# Mutational analysis of a minibinder against a HopJ effector

## The starting design

The starting design is a 76-residue minibinder that rests two helices against the HopJ type III effector protein of Mucilaginibacter, represented by a sequence that may be a single domain.

Target: MEEQLRGLITGLKENSVTFNDVIDFIQTRYWHQPTAFKNGEAYNEATQNQGSAKVFAFARLNNLTAEDTLYLFAEHYLSVLENPNAADHQNIRQFIAHGWPGVVFEGEALMVK

Starting binder: SERNKRLAKIFKAILKILRALGYKLDDSDEDELFVNFMALEKKNSGKGYTDEQKVEIYAPLLDEAIKNGLKDVLSQ

The two are predicted to dock like this:
């Protein structure tokens, strides 16, 4: 997994990997259950934003930096950078503002296969 | 954690049984089963079952859950 993860991150930094590719990468390697989580000032119910739940849980399990974690959002991270005053993608914007200390899960969103 | 590794092995064994029964399980199907598996584990964690007993007890319960609650996503 570590070599494949490095390749994924390299592709993300080169803009050759989409968010759907990231989600597929996670879903083939982890079982997911809906899980509520806090991210900065945002609170996400178990019925909300579970793509973000997968990215943050995956990144924490793999000890990724905040920078590499942001790259996992792929084209959505780029959209946030290009539109700093927009209100979309709140989980990305909250993570930029608060980093890892602002992220608290209420349970285990992912279990490695 | 070691608990999570044991649970993953139990769930993987259950998935093998379900596939042997003929179910075609994609990632979405496995996630739905995982939710039900974790609910069963929460309910039964204090009952002293061995890992093998958990497979034997949970597999038929998940089979029944598929038959009663899982619809168009499981091709049986």
């Amino acid at each position: 997994m570590e070599e494949q993860l490095r390749g994924l991150i390299t592709g993300l930094k080169e803009n050759s990997v989409t968010f759907n590719d990231v989600i597929d990468f996670i879903q083939t390697r982890y079982w997911h259950q809906p899980t509520a989580f806090k991210n900065g000032e945002a609170y996400n119910e178990a019925t909300q934003n579970q793509g973000s739940a997968k990215v943050f849980a995956f990144a924490r399990l793999n000890n990724l930096t905040a920078e590499d974690t942001l790259y996992l959002f792929a084209e959505h991270y780029l959209s946030v950078l290009e539109n700093p005053n927009a209100a979309d993608h709140q989980n990305i914007r909250q993570f930029i503002a608060h980093g890892w200390p602002g992220v608290v899960f209420e349970g285990e969103a992912l279990m490695v296969k | 954690s070691e608990r999570n590794k044991r649970l993953a092995k139990i769930f993987k064994a259950i998935l093998k049984i379900l596939r042997a029964l003929g179910y075609k399980l994609d990632d979405s199907d496995e996630d739905e089963l995982f939710v039900n598996f974790m609910a069963l584990e929460k309910k039964n964690s204090g009952k002293g079952y061995t890992d093998e007993q958990k497979v034997e007890i949970y597999a038929p319960l998940l089979d029944e859950a598929i038959k009663n609650g899982l619809k168009d996503v499981l091709s049986q």

On the binder's first helix, L7 and A8 lie against target M111, while F11, K12 and L15 surround target W31. K12 also touches target K113, and N4 hydrogen-bonds to target E108. On the second helix, F34 spans target W31, H32, Q33 and M111, flanked by V35 on Q33 and M38 on M111. Binder D27 and E30 form salt bridges with target K113, E30 hydrogen-bonds to target W31, and binder D31 bonds to the backbone of target H32.

All structures and outcomes here are computed, and none has been tested experimentally. Each candidate is made from, and compared with, the best design so far, called the parent. Mutations always refer to the binder.

## N4→H and F34→W

Predicted binding, given N4→H and F34→W, drops sharply. No reliable complex emerges, so the new contacts cannot be read. Tryptophan may be too bulky for the place F34 fills among target W31, H32, Q33 and M111, and histidine may not reproduce the bond from N4 to target E108.

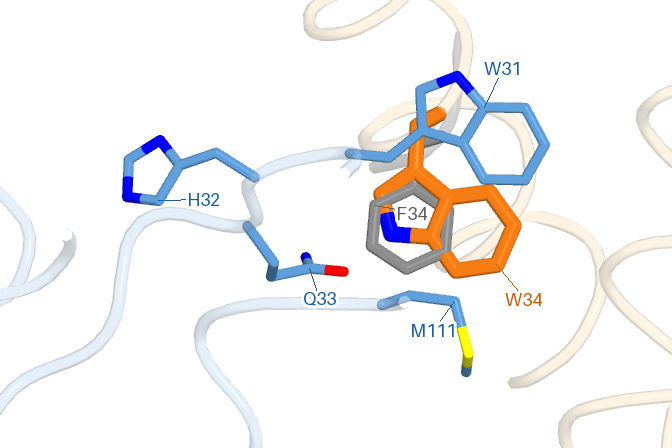
F34→W beside target W31, H32, Q33 and M111, with the old side chain gray, the new one orange and target residues blue. Only one of the repeated predictions is pictured each time, with dashes for its possible hydrogen bonds; the text goes by what most predictions agree on, which may be fewer bonds.

## A8→N and L15→V

When A8→N and L15→V are introduced, modelled binding declines steeply, and the binder's placement becomes uncertain. Asparagine brings a larger, polar group to where alanine meets target M111, while valine has less reach than leucine toward target W31. Either could loosen the first helix.

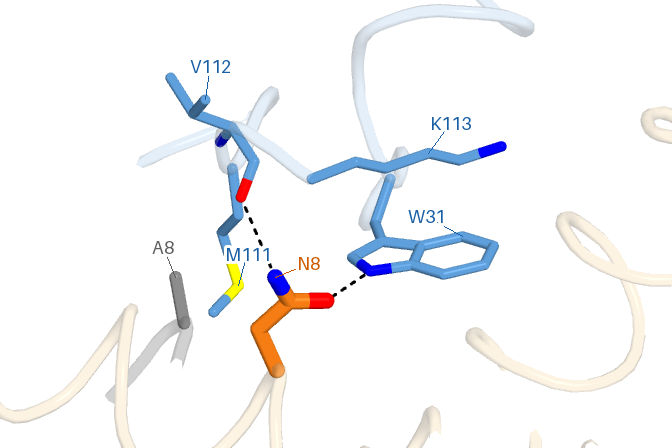
A8→N with target W31, M111, V112 and K113.

## D27→N and S28→D

In silico, D27→N with S28→D should raise affinity greatly. Binder position 27 exchanges its salt bridge with target K113 for a hydrogen bond and now also rests against target Q27. At position 28, where serine had no lasting contact, aspartate hydrogen-bonds to the same glutamine. The pair plausibly helps by engaging this target helix without releasing K113, although their shares cannot be separated. This candidate becomes the parent.

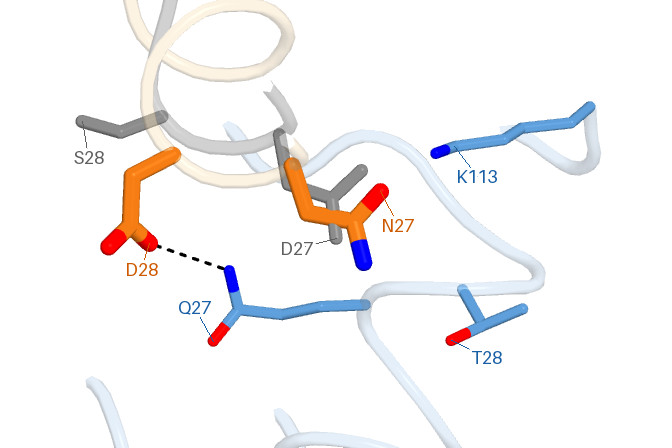
D27→N and S28→D with target Q27, T28 and K113.

## L7→Y and F34→Y

The predicted consequence of L7→Y and F34→Y for complex formation is a large loss, with no dependable binding arrangement. Both original residues touch target M111. Tyrosine adds a hydroxyl that is costly to bury without a partner, and at position 7 it also adds considerable bulk, so either site may be responsible.

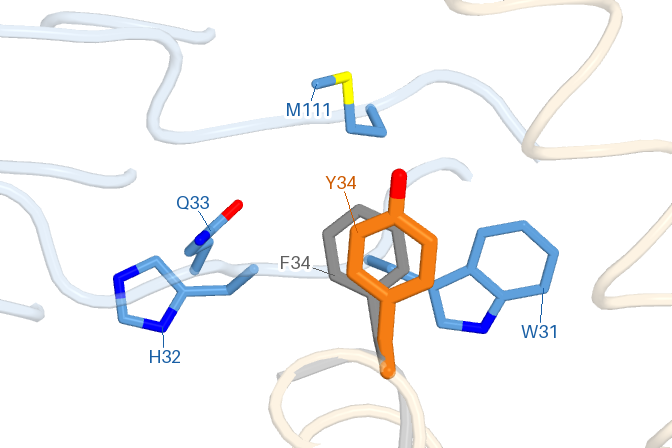
F34→Y with target W31, H32, Q33 and M111.

## L15→Y and N27→I

If the binder is given L15→Y and N27→I, it is expected to bind much worse. The complex is too uncertain to inspect. Isoleucine's side chain cannot make the hydrogen bond that N27 forms with target K113, and tyrosine may fit against target W31 less neatly than leucine.

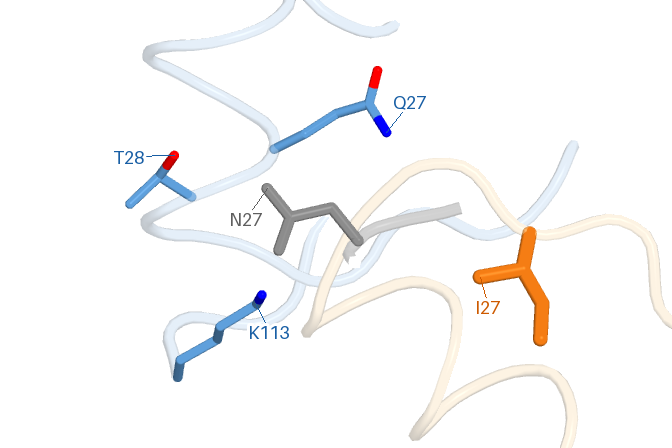
N27→I, laid onto the parent's pose, with target Q27, T28 and K113.

## F11→D and K12→R

Computed binding, given F11→D and K12→R, falls heavily, and no credible pose remains. Both positions border target W31. Arginine preserves lysine's charge, whereas aspartate replaces an aromatic ring with a short, charged group. On chemical grounds F11→D is the likelier cause, though it is not tested alone.

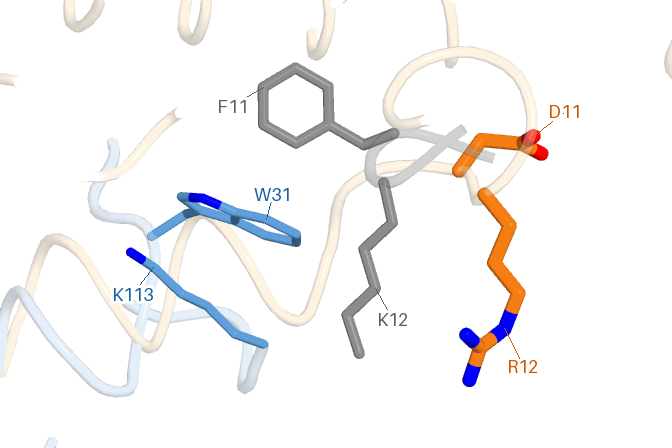
K12→R and F11→D, laid onto the parent's pose, with target W31 and K113.

## A8→I and D28→L

When A8→I and D28→L enter the parent, predicted binding declines severely, leaving the complex unresolved. In this parent A8 only grazes target W31, M111 and V112, but that need not mean there is room for a branched side chain. Leucine, meanwhile, cannot keep the hydrogen bond from D28 to target Q27.

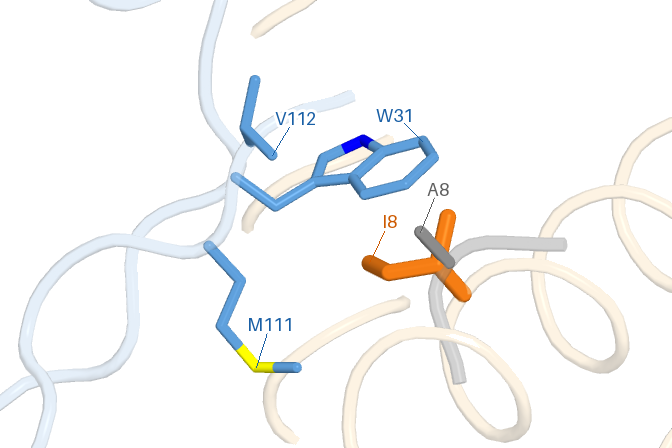
A8→I with target W31, M111 and V112.

## N4→T and F34→A

In silico, N4→T with F34→A should lower affinity greatly. The binder finds no convincing position. Alanine removes the ring that spans the target's W31 to Q33 segment and M111, probably leaving a gap. Threonine may also fall short of target E108 and M111, both of which N4 contacts in the parent.

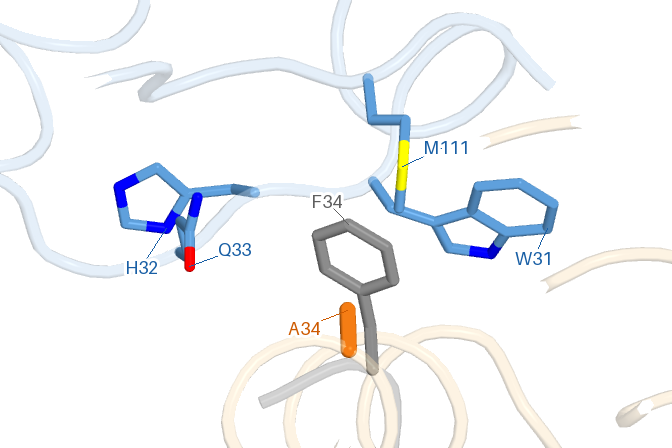
F34→A with target W31, H32, Q33 and M111.

## A8→R and D31→S

For complex formation, A8→R and D31→S bring a large predicted loss. Arginine settles against target W31 and V112, and binder N27 gains a hydrogen bond to target T28. However, the parent's D31 bonds to both target Q27 and the H32 backbone, whereas serine merely brushes H32. Binder M38 also leaves target M111. The added contacts apparently do not compensate for those lost.

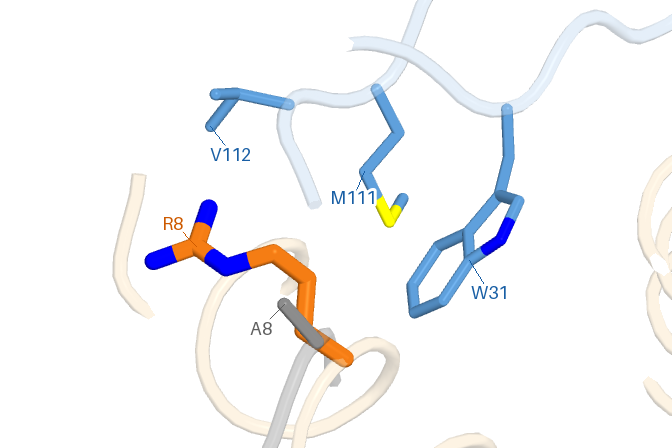
A8→R with target W31, M111 and V112.

## N4→R and D28→R

If the binder receives N4→R and D28→R, it is predicted to bind worse. R4 forms a salt bridge with target E108 but gives up asparagine's contact with target M111. R28 makes no persistent contact, so its position's bond to target Q27 disappears. A new charge pair thus does not guarantee a better candidate.

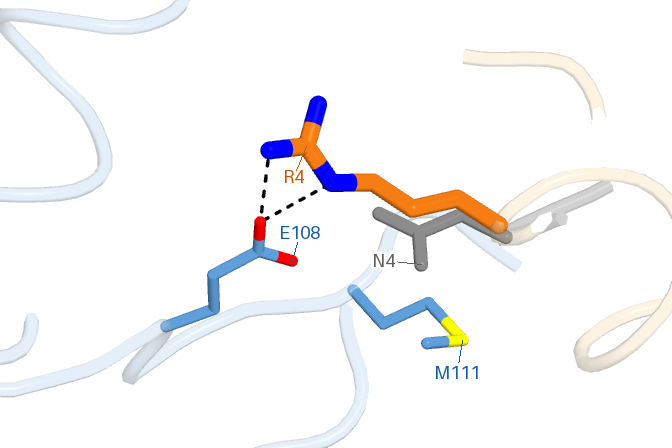
N4→R with target E108 and M111.

## D29→M and V35→A

Modelled binding, given D29→M and V35→A, rises. The contacts do not explain this: position 29 has no stable target contact before or after, A35 lies against target Q33 as valine did, and binder K12 loses touch with target K113. Methionine and alanine both favor helices more than the residues they replace, so a steadier second helix is one possibility. Both mutations pass into the new parent.

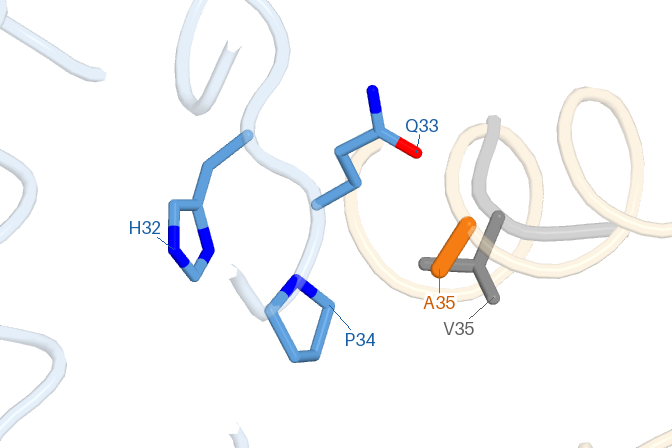
V35→A with target H32, Q33 and P34.

## A8→S and N27→D

When A8→S and N27→D are introduced, computed binding declines sharply. Serine hydrogen-bonds to the backbone of target V112, and D27 recovers its salt bridge with target K113. Yet target Q27 loses both its packing with binder position 27 and its bond to binder D31, while A35 leaves target Q33. The result again suggests that engaging Q27 matters, though serine may contribute to the loss.

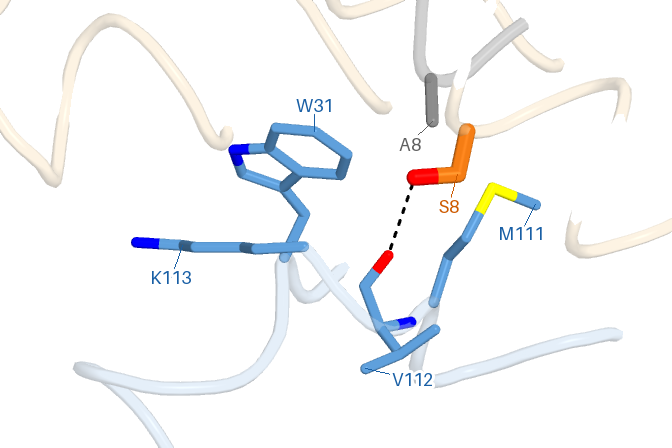
A8→S with target W31, M111, V112 and K113.

## L7→F and F11→Y

In silico, L7→F with F11→Y should weaken affinity substantially. F7 still meets target M111 and Y11 still meets target W31, so the contacts offer no explanation. Enlarging two side chains on neighboring turns may crowd this face of the first helix.

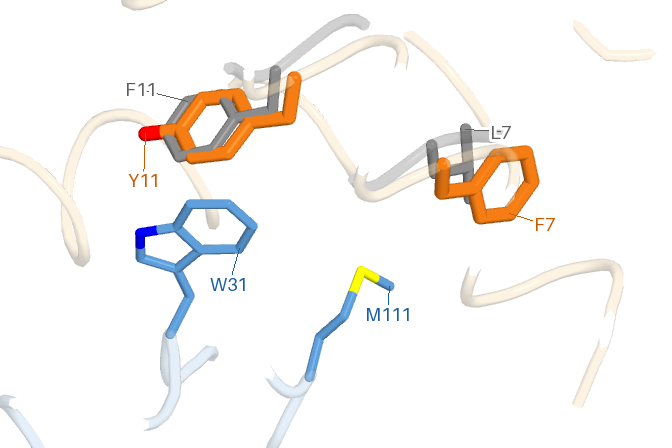
L7→F and F11→Y with target W31 and M111.

## E30→R and F34→M

The modelled effect of E30→R and F34→M on complex formation is a large loss, without a trustworthy pose. Binder E30 bonds to target W31 and pairs with target K113, which arginine's positive charge would tend to repel. Methionine remains hydrophobic but lacks the flat, rigid surface that F34 presents to the target.

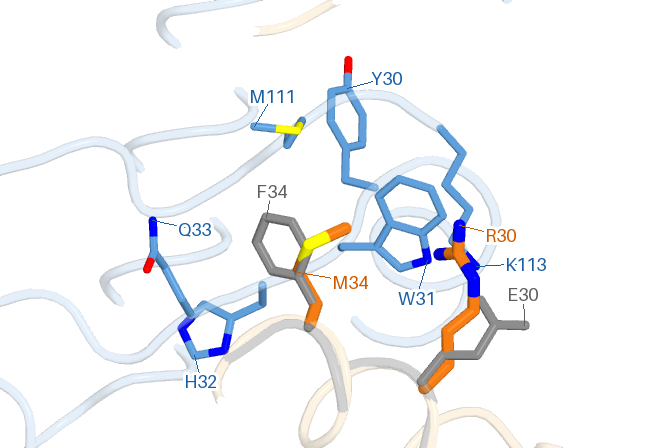
F34→M and E30→R, laid onto the parent's pose, with target Y30, W31, H32, Q33, M111 and K113.

## L7→F and D31→T

If the binder carries L7→F and D31→T, it is expected to bind far worse. F7 keeps contact with target M111. Threonine rests on target H32 but, like serine, loses aspartate's bonds to that residue's backbone and to target Q27. Binder N27 gains a bond to target T28, and A35 shifts from target Q33 to P34. The lost bonds are a plausible cause, but L7→F has already accompanied a large predicted loss.

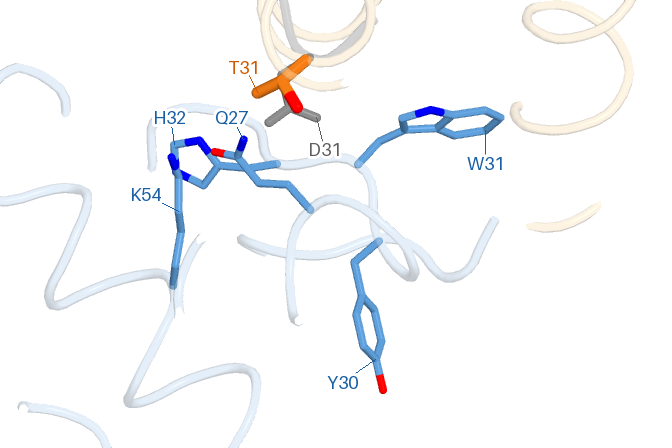
D31→T with target Q27, Y30, W31, H32 and K54.

## F11→Y and K12→R

Predicted binding, given F11→Y and K12→R, drops. Both residues keep their contact with target W31, leaving the cause unclear. The decline is milder than when F11→Y accompanies L7→F, which suggests that phenylalanine at position 7 is less well tolerated than arginine at position 12.

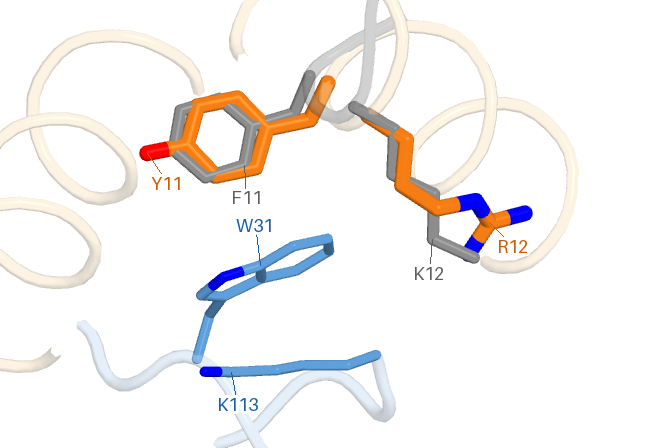
K12→R and F11→Y with target W31 and K113.

## The best design

The best design carries D27→N, S28→D, D29→M and V35→A, all on the second helix. Its interface is confidently modelled, and its predicted binding is far better than that of the starting design.

Final binder: SERNKRLAKIFKAILKILRALGYKLDNDMEDELFANFMALEKKNSGKGYTDEQKVEIYAPLLDEAIKNGLKDVLSQ

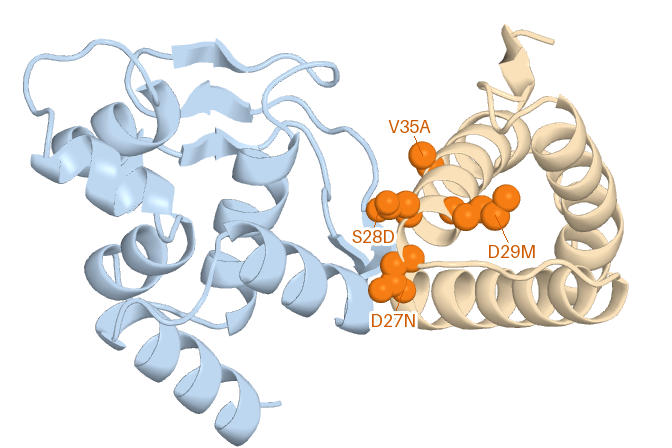
The whole final complex, with the target pale blue, the binder pale orange and side chains that differ from the start as orange spheres.

## What the target wants from a binder

The predictions favor a closely fitted, largely hydrophobic surface over target W31 and M111. The binder supplies it through phenylalanines at 11 and 34, leucines at 7 and 15, methionine at 38, lysine's long chain at 12 and a small alanine at 8. Around it they favor specific polar partners: binder N4 for target E108, E30 for target W31 and K113, N27 for target Q27 and K113, D28 for target Q27, and D31 for target Q27 and the H32 backbone. Helix-forming residues at binder positions 29 and 35 may help indirectly.

They disfavor replacing binder F34, placing aromatic rings at position 7, enlarging A8, making F11 more polar, reversing the charge of E30, and removing the hydrogen bonding of N27, D28 or D31. Because mutations come in pairs, each individual preference is an inference. Across the candidates, the predictions favor keeping the central packing and the bonds to target Q27 over gaining an isolated salt bridge.